Side-chain swaps in a nanobody against a SpoVT-AbrB domain-containing protein

The surface that the binder covered lay on a SpoVT-AbrB domain-containing protein from Chloroflexota. It was assembled from strands, short helical stretches and loops, and it mixed nonpolar leucine, valine and proline side chains with polar glutamines and acidic glutamates. Nothing was tested at the bench: all structures and effects on binding were computed predictions.

Target sequence: MPQLEKGGKWVFGWSIVGVGGEIAIPPAAFSEYGFRVGSEVLFLRGSRRSGGLIIGLPERLAQSKISLQSRVIEQGCIEAGGRIKIPEIAGVNPGSRLLVVRGSRLALSFLAYGPIVEIAQNHPEIEIFV

Starting nanobody (VHH) sequence: EVQLQASGGGLVQAGGSLRLSCAASGRLLIAGWYAWFRQAPGKEREFVTAIFWADASTSYTDSVKGRFTISRDNAKNTVYLEMNSLKPEDTAVYYCATARPMGISLLPRPELWEYWGQGTQVTVSS

Predicted complex (target, then binder):
């Protein structure tokens, strides 16, 4: 289900936060953002309007005009199966359902709430990754 | 854990130049600040400059602006401090340190820095 509304964000699916605080990156997003097992990534704070968090490769984010020193909250490493442990400082609890969307060409967004998340809840066909 | 090794100190005449190196080993804090602090005899350890690894953002204490330059080399996992127009008041033991992200106004607070290298002595003669 790539777009839920006209001009909206591309949706990759839902990711459920595991008991150990880890999530699976949807395979399509994994491929599109150039992630590999063993990649070091940066976690950025999610927006006030949607919460959650943002993940990107340092080298791709460095190409942007984003001020990384003011946005980055932690770093992490992508593990087997395209999984990654969410830092506790991100404030995302185990069992949470995050909507995975194309934030920008350089950064993948995991949204906790907001308008697109509300719309997505009415679309049971959206794939869920655990 | 990251480990830091500072080097490059020495004796130099006033007006001279010196380059310090801080080599990082172990797991690099890409999401982290790297700083130089210095401590003169009988004085508190004071902030000199810092660089945020991921985007090379920098901050300098006023007394070194225009004279000192901090930089980092991704390939060598090393932070450098180029010191020019050195003055006798720059004499100190120089320490490198690293910390997770914090606001720029907090950088001068030594207690917030997580890992410290051993110091390297810089002596500027008049």
């Amino acid at each position: 289900m790539p777009q839920l509304e006209k001009g909206g964000k591309w949706v990759f699916g839902w990711s459920i936060v595991g008991v150990g605080g880890e999530i699976a990156i949807p395979p399509a997003a994994f491929s599109e953002y150039g992630f590999r097992v063993g990649s070091e990534v940066l976690f950025l704070r999610g927006s006030r309007r949607s919460g959650g968090l943002i993940i990107g490769l340092p080298e791709r984010l460095a190409q942007s005009k984003i001020s990384l020193q003011s946005r980055v909250i932690e770093q992490g490493c992508i593990e087997a199966g395209g999984r990654i442990k969410i830092p506790e400082i991100a404030g995302v609890n185990p069992g949470s359902r995050l909507l995975v969307v194309r934030g920008s060409r350089l950064a993948l967004s995991f949204l906790a709430y907001g308008p697109i998340v509300e719309i997505a809840q009415n679309h049971p066909e959206i794939e869920i990754f655990v | 854990e990251v480990q830091l090794q500072a080097s490059g100190g020495g004796l130099v005449q006033a007006g001279g130049s010196l380059r310090l190196s801080c080599a990082a080993s172990g797991r690099l804090l890409i999401a982290g600040w790297y700083a130089w602090f210095r401590q003169a005899p009988g004085k508190e350890r004071e902030f000199v400059t810092a660089i945020f690894w991921a985007d090379a953002s920098t901050s300098y204490t006023d007394s070194v602006k225009g004279r000192f330059t901090i930089s980092r080399d991704n390939a060598k996992n090393t932070v450098y401090l180029e010191m020019n127009s050195l003055k006798p008041e720059d004499t100190a033991v120089y320490y490198c340190a690293t910390a997770r992200p914090m606001g720029i106004s907090l950088l001068p607070r030594p207690e917030l820095w997580e890992y410290w290298g051993q110091g390297t002595q810089v002596t500027v003669s008049s």

Residues were numbered sequentially along each chain, with no antibody numbering scheme. All three binding loops of the starting nanobody reached the target. In CDR1, Arg27 formed a salt bridge with target Glu40, while Leu28, Ile30 and Ala31 made backbone hydrogen bonds to target Gln75. In CDR2, Phe52, Ala54, Asp55 and Ser57 gathered around target Leu68 and Gln69, and the binder's Trp33 (CDR1) and Ile104 (CDR3) also rested on that glutamine. Every swap was made in the binder, and each trial was judged against the best design up to that point, called the template.

Trial 1. The swap p.Arg27Gly, in CDR1, was predicted to weaken binding greatly. Arginine had paired with target Glu40, whereas the glycine variant could not be placed reliably on the target, so it offered no contacts to compare. Losing the charge was not necessarily the cause. Glycine has no side chain and gives the backbone unusual freedom, so it may have loosened a loop that bonded to the target through its backbone. The starting design remained the template.

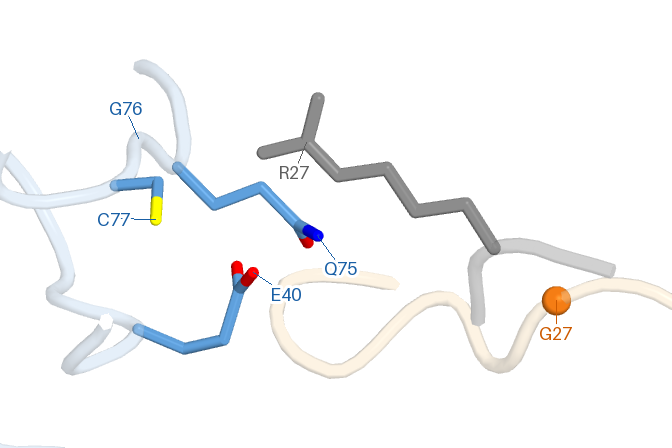
The swap p.Arg27Gly, with the old side chain in gray, the new residue in orange and target Glu40, Gln75, Gly76 and Cys77 in blue. Throughout, dashed lines are the polar contacts of just the one model drawn; the text counts only contacts that most of the models share.

Trial 2. With p.Asp55Phe, in CDR2, the design was expected to be a stronger binder. Aspartate had hydrogen-bonded to the backbone of target Leu68 and Gln69 and leaned on that leucine. Phenylalanine gave up those bonds and settled among target Leu42, Leu61, Ala62, Gln69 and Val72. This mostly nonpolar pocket probably suited an aromatic ring better than a carboxylate, which is costly to draw out of water. Elsewhere, binder Ile30 shifted its packing from target Pro58 to Gln75, and binder Phe52 and Ala54 let go of target Leu68. This design became the template.

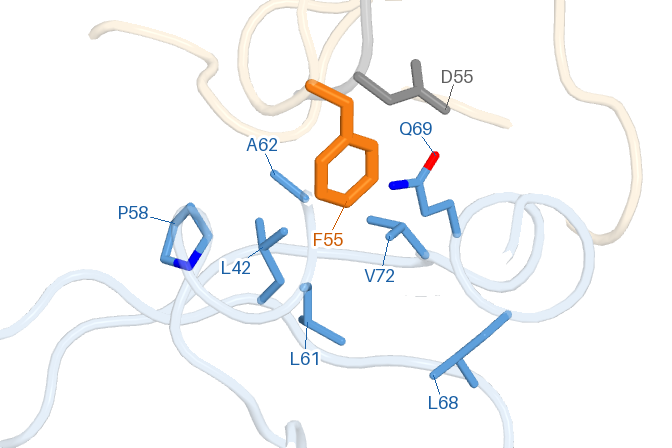
The swap p.Asp55Phe among target Leu42, Pro58, Leu61, Ala62, Leu68, Gln69 and Val72.

Trial 3. Predicted binding was weaker after p.Phe55Gln. Glutamine lay against target Ala62 and Leu68 and hydrogen-bonded to the backbone of target Ile66 and Leu68, but it lacked the ring's contacts with target Leu42, Leu61, Gln69 and Val72. Binder Ile30, Ala31 and Phe52 each gained some packing, while a salt bridge between binder Arg100 and target Glu74 disappeared. The new hydrogen bonds apparently did not repay the loss of buried nonpolar surface, and the template kept Phe55.

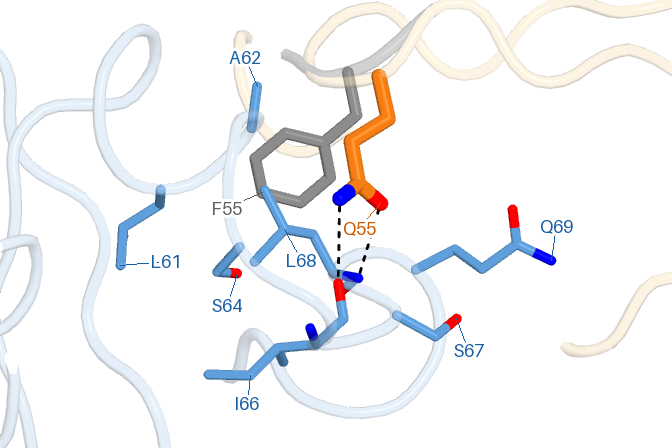
The swap p.Phe55Gln beside target Leu61, Ala62, Ile66, Leu68 and Gln69.

Trial 4. Together, p.Leu28Phe in CDR1 and p.Leu106Phe in CDR3 left predicted binding essentially unchanged. Binder position 28 made its backbone hydrogen bond to target Gln75 with either side chain, and position 106 had no lasting contact with the target before or after. A larger nonpolar group generally pays only when it has a surface to cover, and neither ring seemed to find one. Neither swap was carried forward.

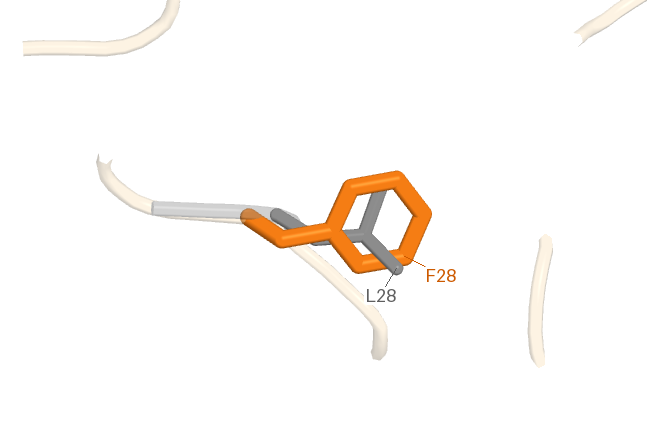
The swap p.Leu28Phe, with no target residue near enough to be drawn.

Trial 5. The swap p.Phe55Tyr was predicted to destabilize the complex severely. Phenylalanine had sat against target Leu42, Leu61, Ala62, Gln69 and Val72, but with tyrosine no trustworthy arrangement of the two proteins emerged. The two residues differ only by a hydroxyl at the tip of the ring. A plausible reading was that the pocket had neither room nor a hydrogen-bonding partner for that group, which would make even this conservative swap costly. The template stayed as it was.

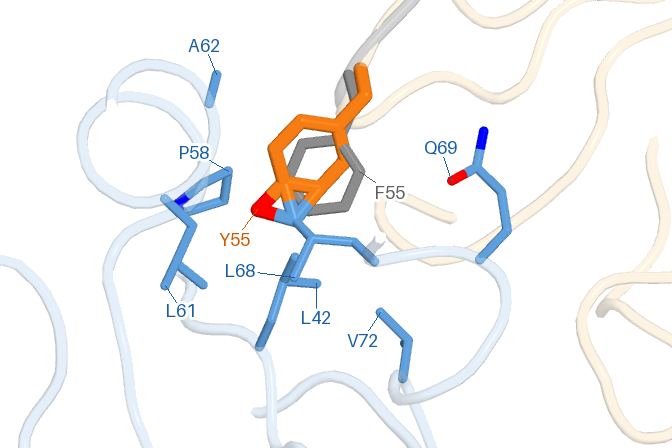
The swap p.Phe55Tyr with target Leu42, Pro58, Leu61, Ala62, Leu68, Gln69 and Val72.

Trial 6. Back in CDR1, p.Arg27Leu was expected neither to help nor to hurt. The salt bridge to target Glu40 vanished, and leucine found no persistent contact in its place. The charge pair therefore looked dispensable, at least in this template. That supported the idea that glycine's flexibility had been the trouble in trial 1, although the two trials began from different templates. Arg27 was retained in the binder.

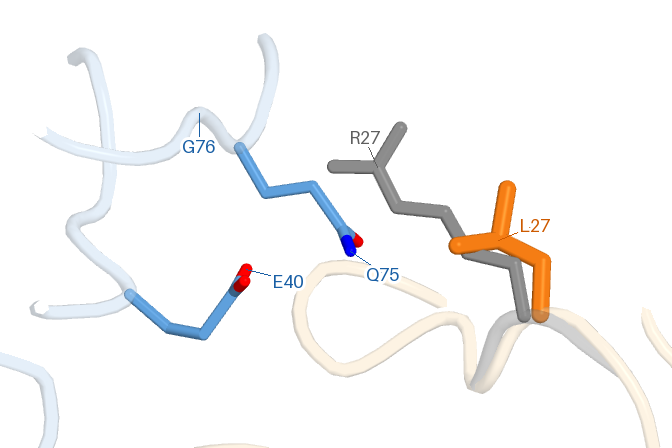
The swap p.Arg27Leu near target Glu40, Gln75 and Gly76.

Trial 7. The pair p.Leu29Val in CDR1 and p.Gly103Pro in CDR3 was expected to hurt. Valine only grazed target Gln75, as leucine had. Glycine had brushed target Ser70 and Val72, whereas proline held no regular contact, and binder Arg100 lost its salt bridge to target Glu74. Proline restricts the backbone and may have reshaped CDR3, but the effects of the two swaps could not be separated. Both were dropped.

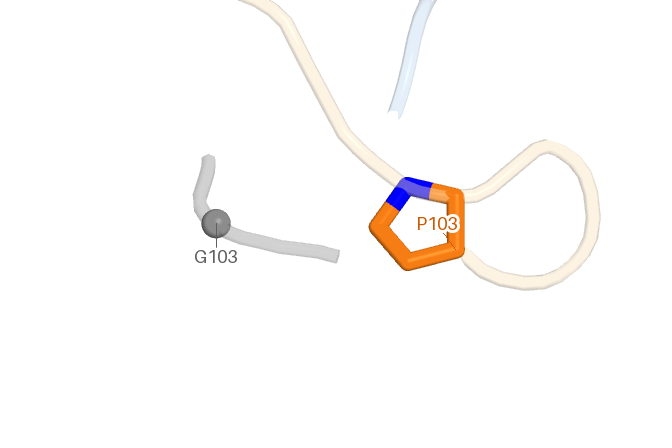
The swap p.Gly103Pro, with the old binder laid onto the new pose and no target residue close enough to draw.

Trial 8. The design carrying p.Ala54Met, in CDR2, was expected to be a much weaker binder. Alanine had made only glancing contact with target Leu42 and Pro58, and the methionine variant yielded no dependable model of the complex. Since this position adjoined binder Phe55, a long side chain may have crowded the ring's pocket, though there were no contacts to confirm it. The template was unchanged.

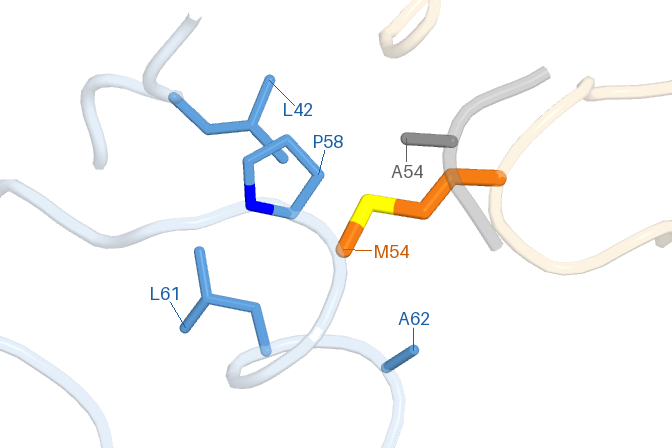
The swap p.Ala54Met beside target Leu42, Pro58, Leu61 and Ala62.

Trial 9. At the same position, p.Ala54Ile was predicted to weaken binding. Where alanine had scarcely reached the surface, isoleucine pressed against target Leu42, Pro58 and Ala62, and binder Ile30 also picked up target Pro58. However, binder Phe55 lost its hold on target Leu42 and Leu61. The added packing seemed to come at the expense of a more valuable neighbor, in line with the crowding suggested for methionine. Alanine stayed.

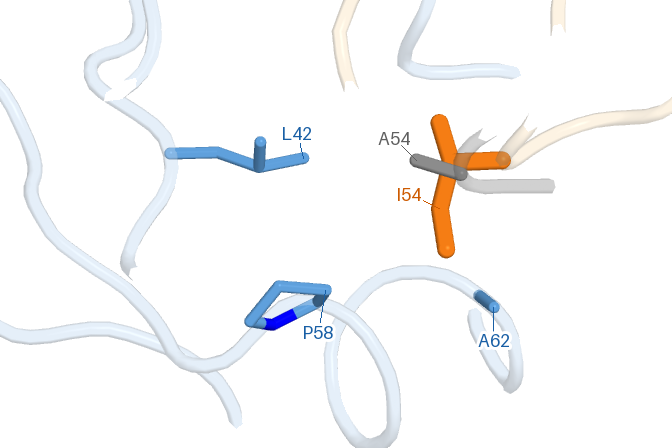
The swap p.Ala54Ile with target Leu42, Pro58 and Ala62.

Trial 10. In CDR3, p.Gly103His was predicted to stabilize the complex. Glycine had lightly touched target Ser70 and Val72, and histidine made no consistent contact with the target, so the contacts did not explain the gain. An effect on the loop's preferred shape was possible but not demonstrated. His103 joined Phe55 in the new template.

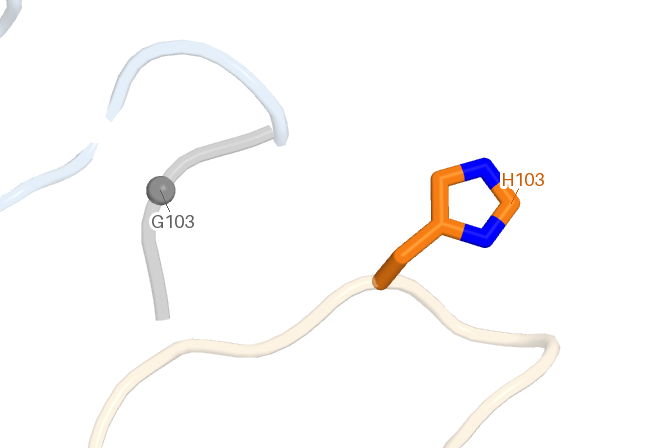
The swap p.Gly103His, with the old binder superimposed on the new pose and no target residue within drawing range.

Trial 11. Combining p.Phe55Asp and p.Ser57Gln in CDR2 made predicted binding far weaker. Aspartate returned to its backbone hydrogen bonds with target Leu68 and Gln69, but of the ring's broad packing it kept only that on target Leu68. Serine had hydrogen-bonded to target Gln69, whereas glutamine lay against that residue and bonded to target Ser67. Binder Phe52 regained target Leu68, while binder Ile30 and Ala31 lost packing on target Gln75 and Glu74, respectively. Given trial 2, emptying the pocket was a likely contributor, although the share of each swap was unknown. Neither was kept.

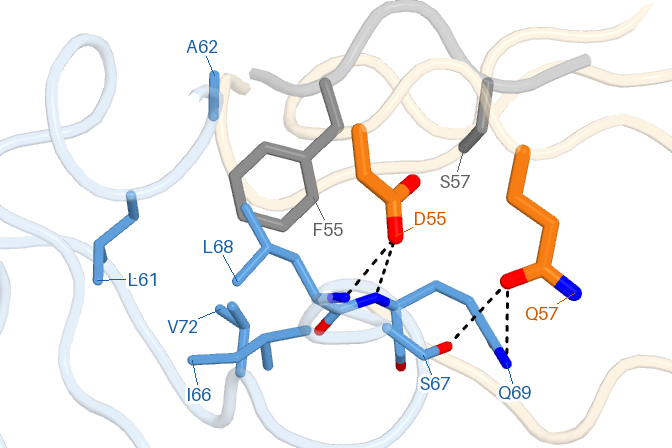
The swaps p.Phe55Asp and p.Ser57Gln among target Leu61, Ala62, Ile66, Ser67, Leu68, Gln69 and Val72.

Trial 12. The swaps p.Leu28Thr in CDR1 and p.Ser57His in CDR2 were together expected to hurt badly. Threonine preserved the backbone hydrogen bond to target Gln75. Histidine rested on target Gln69 without the hydrogen bond that serine had made to it. That lost bond may have mattered, or the branched threonine may have strained CDR1, but so modest a change in contacts did not clearly account for so large a drop. The template kept Leu28 and Ser57.

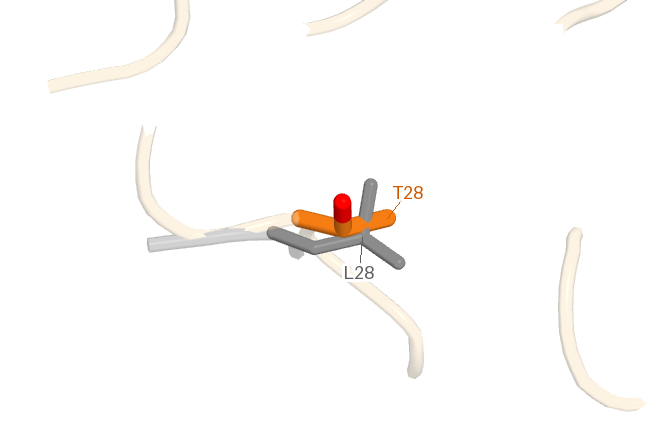
The swap p.Leu28Thr, with no target residue lying close enough to appear.

Trial 13. The pair p.Ser57Asp in CDR2 and p.Arg100Gly in CDR3 was predicted to strengthen binding. Position 57 traded its hydrogen bond to target Gln69 for one to target Ser67, a loop residue whose hydroxyl could suit a carboxylate. Binder Arg100 had no stable target contact in this template, and neither did the glycine, but nearby binder Met102 gained a backbone hydrogen bond to target Gln69. Aspartate may have supplied a better polar fit, or glycine may have let CDR3 settle closer. Neither swap was tested alone, and both entered the template.

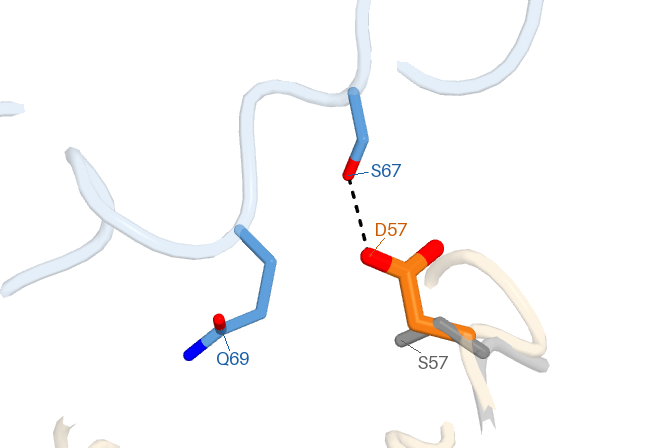
The swap p.Ser57Asp next to target Ser67 and Gln69.

Trial 14. Made on its own, p.Phe55Asp was predicted to destabilize the complex sharply. The ring had contacted target Leu42, Leu61, Ala62, Leu68, Gln69 and Val72, and without it the binder found no convincing position on the target. Unlike trial 11, this trial isolated the swap, reinforcing the inference that the pocket favored a nonpolar ring over a small charged group. Phe55 remained in the template.

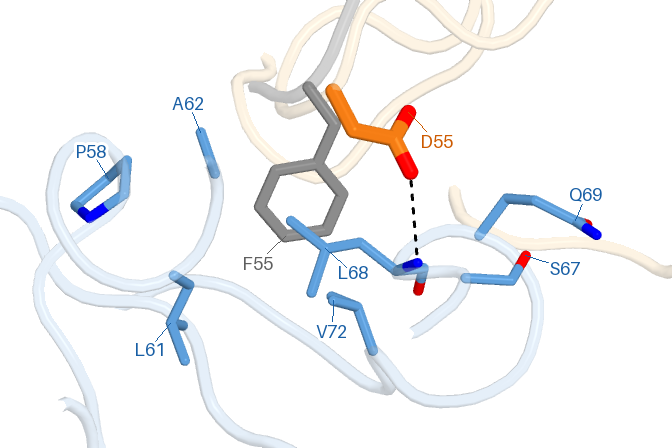
The swap p.Phe55Asp with target Pro58, Leu61, Ala62, Ser67, Leu68, Gln69 and Val72.

Trial 15. After p.Ile30Phe, in CDR1, the design was expected to be a far weaker binder. Isoleucine had fitted against the target's strand residues Glu40, Leu42 and Gln75. Phenylalanine kept the backbone hydrogen bond to target Gln75 but packed against target Pro58 instead, and binder Arg27 lost its salt bridge to target Glu40. Because that bridge had seemed dispensable in trial 6, the likelier cause was a ring too bulky for the space isoleucine had filled. The swap was discarded.

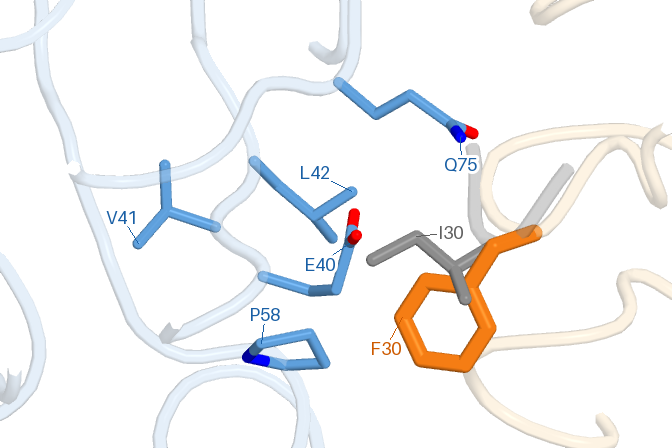
The swap p.Ile30Phe beside target Glu40, Val41, Leu42, Pro58 and Gln75.

The best design overall was the template from trial 13, which carried p.Asp55Phe, p.Ser57Asp, p.Arg100Gly and p.Gly103His. Its predicted binding was far stronger than that of the starting nanobody, and its interface was modelled with confidence.

Final sequence: EVQLQASGGGLVQAGGSLRLSCAASGRLLIAGWYAWFRQAPGKEREFVTAIFWAFADTSYTDSVKGRFTISRDNAKNTVYLEMNSLKPEDTAVYYCATAGPMHISLLPRPELWEYWGQGTQVTVSS

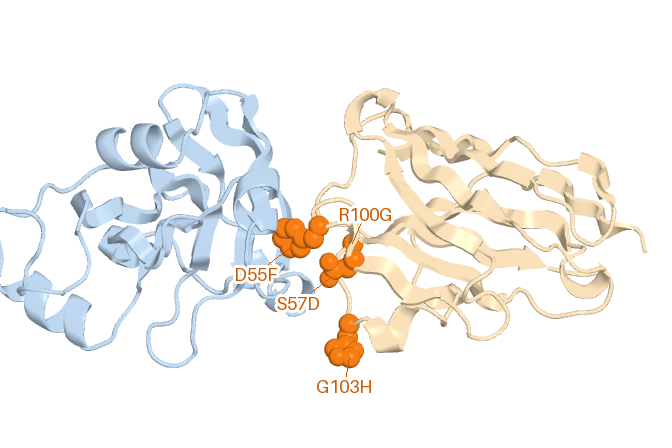
The whole final complex, with the target in pale blue, the binder in pale orange and the side chains that differ from the start as orange spheres.

What the predictions favored most clearly was phenylalanine at binder position 55, seated among target Leu42, Leu61, Ala62, Leu68, Gln69 and Val72, with a small alanine beside it at binder position 54. A second anchor lay in CDR1, where Leu28, Ile30 and Ala31 made backbone hydrogen bonds to target Gln75, and where position 30 suited a branched aliphatic side chain. Binder Trp33, Phe52, Pro101 and Met102 completed the interface around target Gln69, Val72 and Ile73, though they were never varied. The predictions also favored a short hydrogen-bonding aspartate at binder position 57 together with glycine at 100, and histidine at 103 for reasons the contacts left open. They argued against aspartate, glutamine or even tyrosine at binder position 55, larger side chains at 54, phenylalanine at 30, and glycine at 27, where leucine served about as well as arginine. Against this surface, extra contacts were not expected to help when they came at the cost of the ring's fit in its pocket.